# Nanobody design review: a putative pterin-4-alpha-carbinolamine dehydratase

The target, a putative pterin-4-alpha-carbinolamine dehydratase from Spongiibacteraceae: MSEIAALSDTEVQARLESHNEWALQGSKLYRRLVFEDFVHAFGFMTQIAIVAEKIDHHPEWANVYRTVDIYLTTHEAGGVSERDFELLEKIEHLIGDR

The starting nanobody, numbered sequentially along its chain: QVQLVESGGGLVQAGGSLRLSCAASRRIFLERDMAWFRQAPGKEREFVAKIDVVDDSTTYGDSVKGRFTISRDNAEYLVYLQMDSLKPEDTAVYYCAATRAPLNPYSVENYAYWGQGTQVTVSS

Predicted complex (target, then binder):
């Protein structure tokens, strides 16, 4: 039985106090990343892809040149869930390793 | 560990001009929107101008629109604030800042990096 539930907007905002590079936008966590060039942007997306596949939770994202826009949400929960924060933290770890 | 450094402040007569510079680390300059804020004695830090890291589009605070121009030098990783038609009420410490996230540019909490500030004094 699935245990995944959407967090309330209040709960999400409280969690985002310690992840202040992300914002709640609609029912999704959002962050824009800008890299020095396309190869760095695409390479970083590849690093995210590896961790996303391992935890079976994937971002909604777009890349235009050196910009990557990342949205995290849990469709089966109808909003942001703990799974989104799990992926968020792995992305932040990858950012910190840069 | 200093990532943003302002320079170019000083004393200038009302009606005069001054150009401030902000030297930024390469990663900050290439990856974040850059902004200027100012703080007059006894007042809250006020948004002055922002330049977008991708397309160089600019946003200005109402009190400086038409008089101040933000720009940047991509070769030297410098951000400028050209201040023209200066008034005594422009007297403040001016701070260079870099965004945390693409949020409301007016709020200080949306900026992750700050310089030490440079004093601008406009005499009447």
């Amino acid at each position: 039985m699935s245990e995944i539930a959407a967090l309330s907007d209040t709960e999400v905002q409280a969690r985002l106090e310690s992840h202040n590079e992300w914002a709640l936008q609609g029912s999704k966590l959002y962050r824009r990343l800008v890299f020095e060039d396309f190869v760095h942007a695409f390479g970083f997306m590849t690093q995210i892809a590896i961790v996303a596949e391992k935890i079976d939770h994937h971002p909604e994202w777009a890349n235009v040149y050196r910009t990557v826009d990342i949205y995290l949400t849990t469709h089966e929960a109808g909003g942001v869930s703990e799974r989104d924060f799990e992926l968020l933290e792995k992305i932040e770890h990858l950012i910190g390793d840069r | 560990q200093v990532q943003l450094v302002e320079s170019g402040g000083g004393l200038v007569q009302a009606g005069g001009s001054l150009r401030l510079s902000c030297a930024a680390s390469r990663r900050i300059f290439l990856e974040r929107d850059m902004a200027w804020f100012r703080q007059a004695p006894g007042k809250e830090r006020e948004f002055v101008a922002k330049i977008d890291v991708v397309d160089d589009s600019t946003t200005y605070g109402d009190s400086v629109k038409g008089r101040f121009t933000i720009s940047r030098d991509n070769a030297e990783y410098l951000v400028y604030l050209q201040m023209d038609s200066l008034k005594p009420e422009d007297t403040a410490v001016y701070y260079c800042a870099a965004t945390r996230a693409p949020l409301n540019p007016y709020s200080v909490e949306n900026y992750a990096y700050w310089g030490q500030g440079t004093q601008v004094t406009v005499s009447s």

Every structure and binding effect described here was computed, not measured.

Trial 1. Asp33→Leu in CDR1 was paired with Pro102→Leu in CDR3. Asp33 had formed a salt bridge with target Arg32, and Pro102 had rested against target Tyr30. In short, the pair was predicted to bind far worse. No reliable pose emerged. Leucine can replace neither aspartate's charge nor proline's restraint on a loop, and either loss could have been responsible.

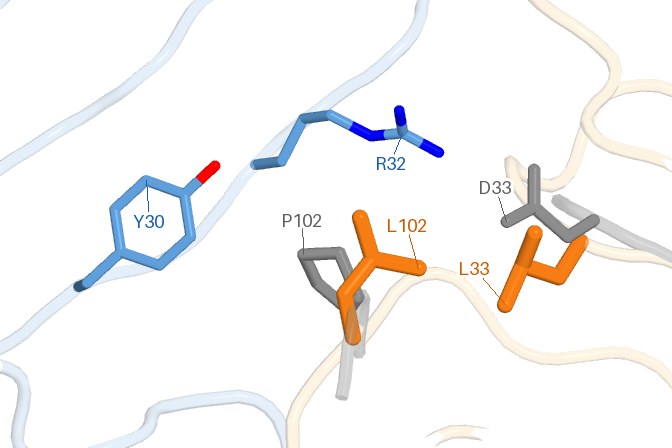
Asp33→Leu and Pro102→Leu laid onto the earlier pose near target Tyr30 and Arg32, with old side chains gray, new ones orange and target residues blue. Here and below, any dashes link polar atoms that lie close in one sampled model; the text counts only contacts that most of the models share.

Trial 2. Glu31→Gln and Arg32→Tyr changed neighbors in CDR1. Glu31 had touched target Val34 and paired with target Arg98, while the binder's Arg32 had paired with target Glu21, close to the like charge of target Arg31. The mutations were predicted to disfavor complex formation strongly. The binder could not be placed with confidence, plausibly because both salt-bridging charges were gone.

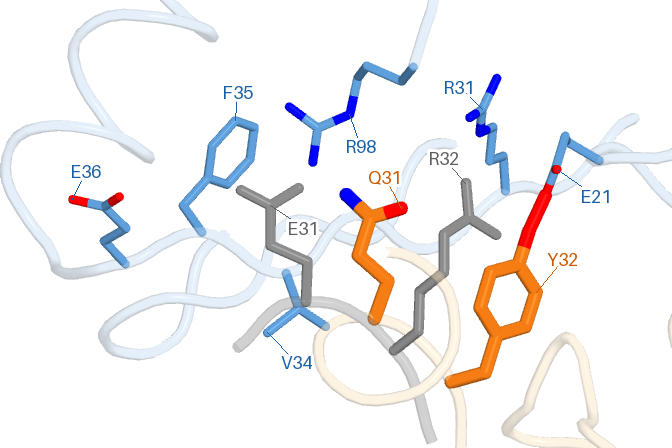
Glu31→Gln and Arg32→Tyr, with target Glu21, Arg31, Val34 and Arg98.

Trial 3. Asp52→Gln altered a CDR2 residue that also formed a salt bridge with target Arg32. According to the prediction, it made the binder far worse at holding the target. Again there was no dependable pose. Glutamine is neutral and longer, so this single mutation suggested that target Arg32 needs a short, acidic partner here.

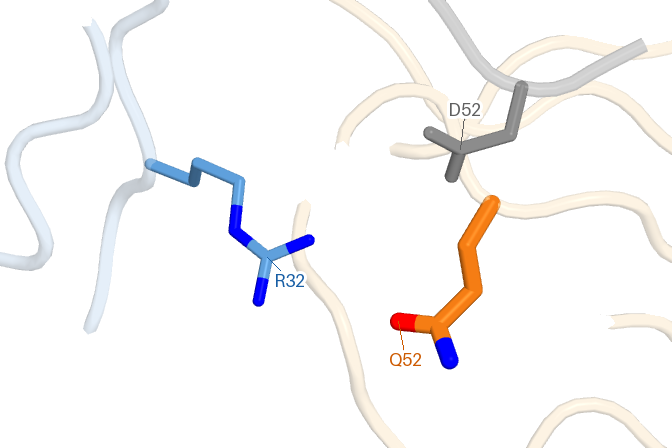
Asp52→Gln beside target Arg32.

Trial 4. Ala101→Ile enlarged a CDR3 residue that had only grazed target Glu21. The short version was better predicted binding, and this became the best design so far. Isoleucine packed against target Trp22 and Ala23, although binder Arg27 stopped packing against target Arg98. The branched hydrocarbon probably covered surface that alanine's methyl group could not reach.

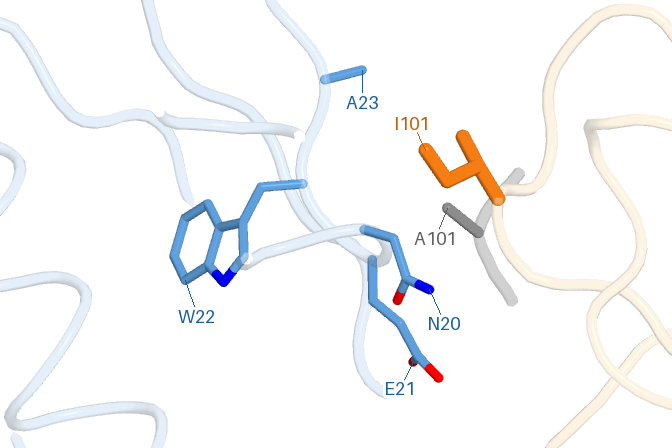
Ala101→Ile, with target Asn20, Glu21, Trp22 and Ala23.

Trial 5. Arg100→Lys and Leu103→Ala were both made in CDR3 of the Ile101 design. Arg100 had hydrogen-bonded to the backbone of target Asn20 and lain against Asn20 and Glu21, while Leu103 had touched target Gln25. The pair was predicted to disfavor complex formation. Lysine kept only the packing against Asn20, and alanine made no lasting contact. Both losses may have contributed.

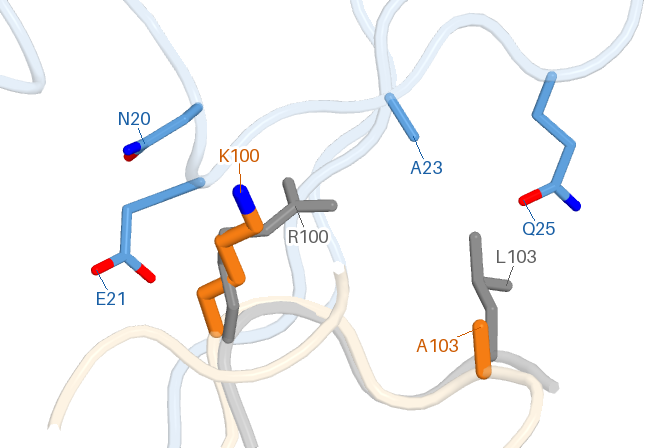
Arg100→Lys and Leu103→Ala, with target Asn20, Glu21 and Gln25.

Trial 6. Leu30→Phe changed a CDR1 residue whose backbone hydrogen-bonded to target Arg66. The binder was predicted to be worse at holding the target than the best design so far. The hydrogen bond survived and the ring added no contact, so the contacts did not explain the decline.

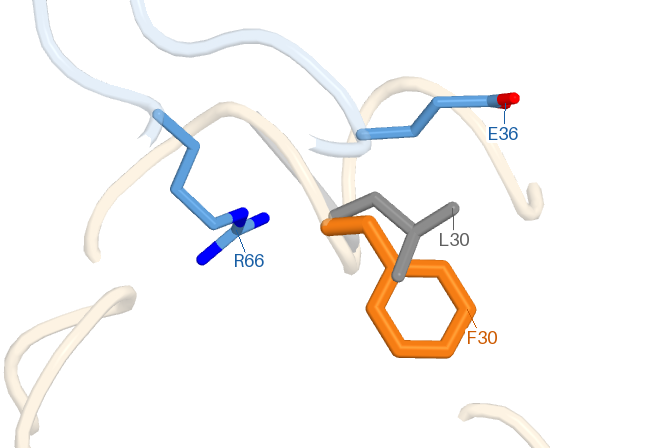
Leu30→Phe near target Glu36 and Arg66.

Trial 7. Arg100→Lys was tried alone, at the position touching target Asn20 and Glu21. In brief, predicted binding was worse. Lysine still packed against both residues but lacked the hydrogen bond to the Asn20 backbone. Positive charge was apparently not enough: arginine's guanidinium group reaches farther and offers more hydrogen-bond donors.

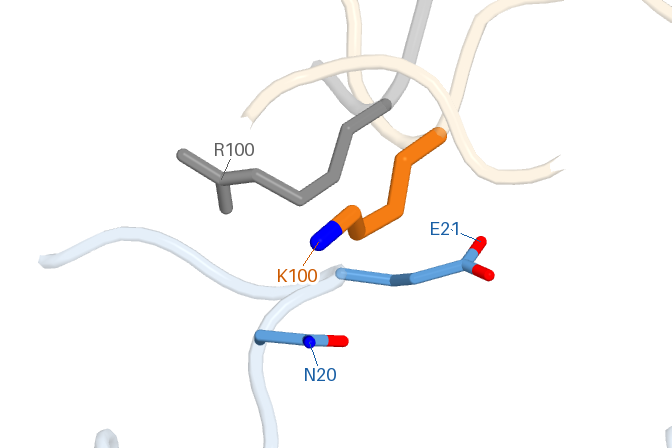
Arg100→Lys beside target Asn20 and Glu21.

Trial 8. Arg27→His replaced a CDR1 residue lying near the like charge of target Arg98. The mutation was modelled as disfavoring complex formation. Histidine made no persistent contact with the target. Removing an apparent repulsion had brought no benefit, perhaps because a long, flexible side chain suits this spot better than a ring.

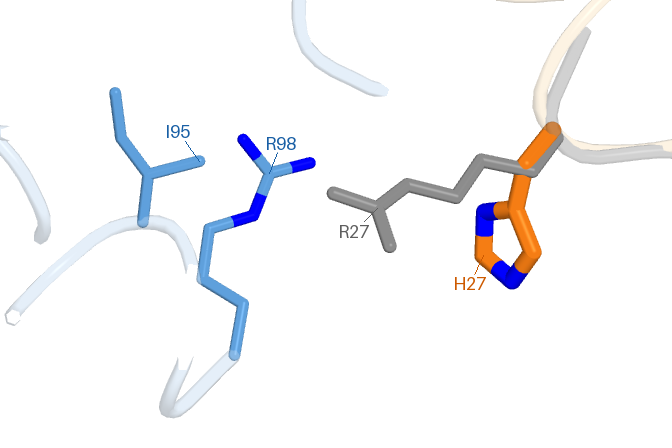
Arg27→His near target Ile95 and Arg98.

Trial 9. Ile101→Phe put an aromatic ring where isoleucine had packed against target Trp22 and Ala23. By the prediction, it left the binder worse at holding the target. Phenylalanine touched Ala23 and Tyr30 but lost Trp22. With alanine also inferior, the site seemed to prefer a medium-sized, branched shape over sheer bulk.

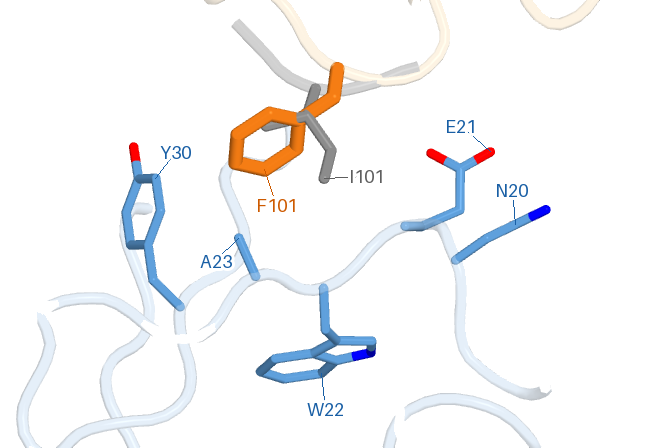
Ile101→Phe, with target Trp22, Ala23 and Tyr30.

Trial 10. Val53→Ile added a carbon to a CDR2 residue that packed against target Val34 and made a backbone hydrogen bond to target Arg66. The upshot was worse predicted binding. Isoleucine only brushed both residues, and binder Arg26 lost its salt bridge with target Glu36. Binder Arg100 gained a hydrogen bond to the target's Trp22 backbone but stopped packing against Glu21. The extra bulk probably disturbed a close fit.

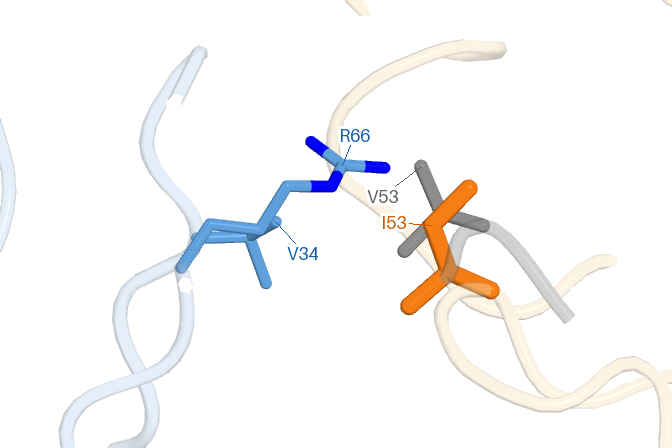
Val53→Ile beside target Val34 and Arg66.

Trial 11. Arg27→Tyr returned to the position near target Arg98. It was predicted to disfavor complex formation. Like histidine, tyrosine found no stable contact, and new packing between binder Leu103 and target Tyr30 did not compensate. This again suggested that a ring is poorly suited to the position.

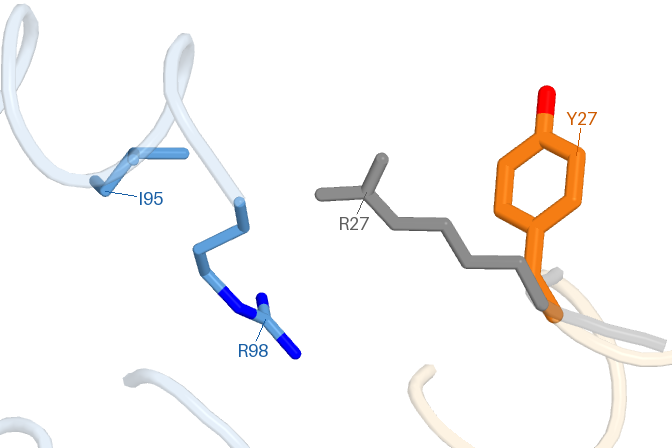
Arg27→Tyr near target Ile95 and Arg98.

Trial 12. Glu31→Thr was combined with Leu103→Gly. Glu31 had contacted target Val34 and Arg98, and Leu103 had lain against target Gln25. According to the prediction, the binder became far worse at holding the target. No trustworthy pose was found. Threonine cannot form the salt bridge, while glycine removes packing and may loosen CDR3. Their effects could not be separated.

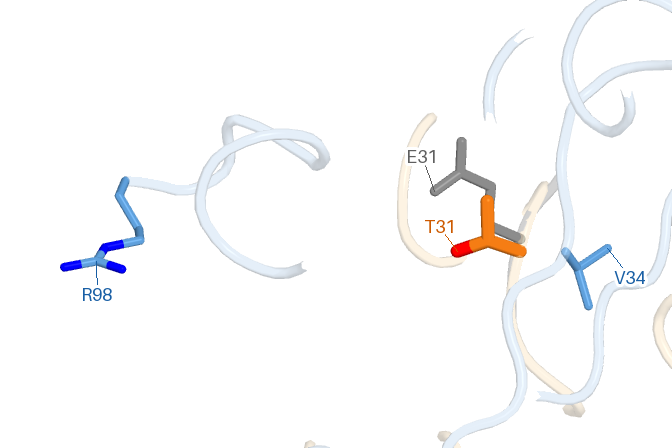
Glu31→Thr beside target Val34 and Arg98.

Trial 13. Arg27→Lys was combined with Thr99→Asp in CDR3. Arg27 had sat near target Arg98, and Thr99 had made no regular target contact. The short version was better predicted binding, and this replaced the Ile101 design as the best design so far. Lysine remained near Arg98, while Asp99 joined binder Asp33 and Asp52 in pairing with target Arg32. That new salt bridge was a plausible reason, but neither mutation was tested alone.

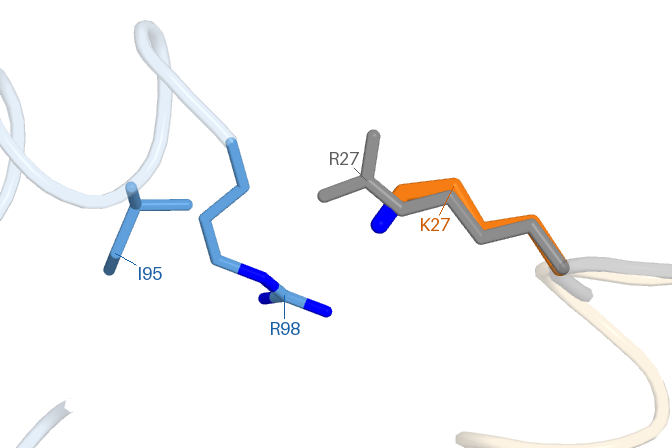
Arg27→Lys near target Ile95 and Arg98.

Trial 14. Arg100→Trp and Ala112→Gly were made in CDR3 of this new design. Arg100 had packed against target Asn20 and hydrogen-bonded to the backbones of Asn20 and Trp22, while Ala112 had just grazed target Glu21. The pair was predicted to leave complex formation about the same and was not kept. Tryptophan packed against Asn20 and Glu21 without those hydrogen bonds, and glycine made no lasting contact. Binder Ile101 traded target Trp22 and Tyr30 for Glu21. The new packing may have offset the losses.

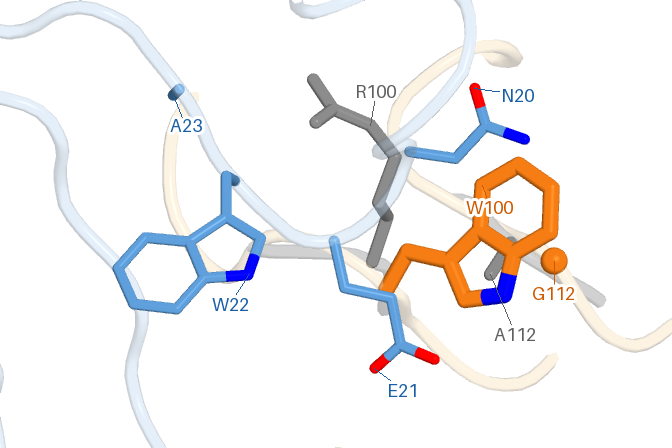
Arg100→Trp and Ala112→Gly, with target Asn20, Glu21, Trp22 and Ala23.

Trial 15. Arg100→Trp was tried with Ala112 left in place, again replacing the residue bonded to target Asn20 and Trp22. The prediction made this binder far worse at holding the target. It had no convincing pose. Tryptophan thus appeared tolerable only alongside Gly112, which may have supplied room or flexibility for the bulky ring.

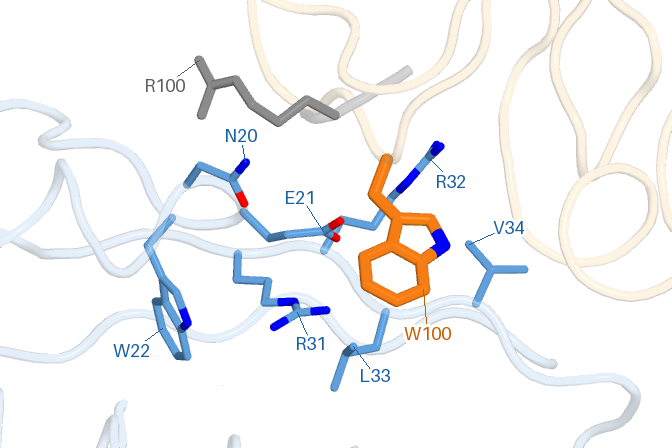
Arg100→Trp laid onto the earlier pose, with target Asn20, Glu21 and Trp22.

Trial 16. Arg32→His was paired with the reversion Asp99→Thr. The binder's Arg32 had formed a salt bridge with target Glu21 near target Arg31, and Asp99 had formed one with target Arg32. In short, predicted binding was worse. Neither replacement held a contact, and the pose shifted. Binder Leu30 now touched target Glu36, and binder Glu31 touched target Val34 and Phe35. In CDR3, Arg100 lost target Asn20 and Ile101 lost target Trp22. The two salt bridges may together have helped fix the binder's orientation.

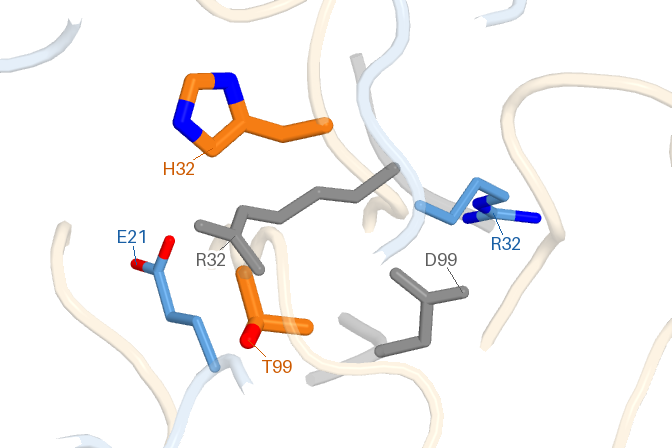
Arg32→His and Asp99→Thr, with target Glu21 and Arg32.

The best design overall came from trial 13 and carried Arg27→Lys, Thr99→Asp and Ala101→Ile. It was predicted to bind far better than the starting nanobody, with moderate confidence in the modelled interface.

Its sequence: QVQLVESGGGLVQAGGSLRLSCAASRKIFLERDMAWFRQAPGKEREFVAKIDVVDDSTTYGDSVKGRFTISRDNAEYLVYLQMDSLKPEDTAVYYCAADRIPLNPYSVENYAYWGQGTQVTVSS

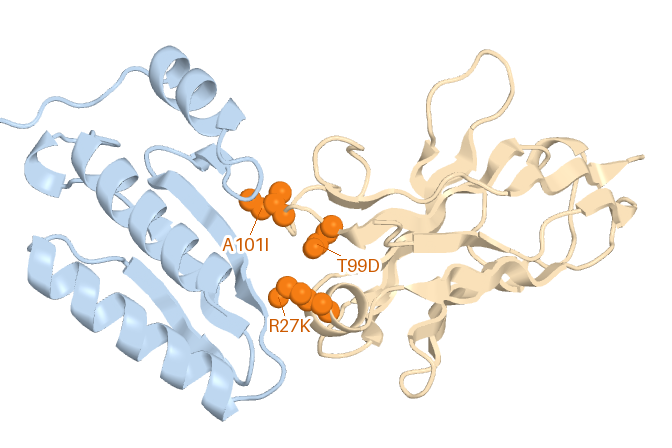
The final complex, with the target pale blue, the binder pale orange and the side chains that differ from the start shown as orange spheres.

For this target, the predictions favored acidic side chains around target Arg32, supplied by binder Asp33, Asp52 and Asp99. The evidence was clearest for Asp52, the only one changed alone. They also favored keeping binder Glu31 opposite target Arg98 and binder Arg32 opposite target Glu21, although those were changed only alongside other residues.

In CDR3, the predictions favored arginine at 100 for hydrogen bonds to the target's Asn20 and Trp22 backbone, and isoleucine at 101 against target Trp22, Ala23 and Tyr30. Binder Pro102 and Leu103 extended that packing over target Tyr30 and Gln25. Near target Val34 and Arg66, the preferred binder residues were Leu30 and the compact Val53, both hydrogen-bonding to Arg66 through their backbones. Position 27 did best with a long, basic side chain despite the nearby target Arg98.

The predictions argued against neutralizing the salt-bridging residues, placing rings at binder positions 27, 30 or 101, enlarging Val53, or replacing Arg100 with lysine or, while Ala112 remained, with tryptophan.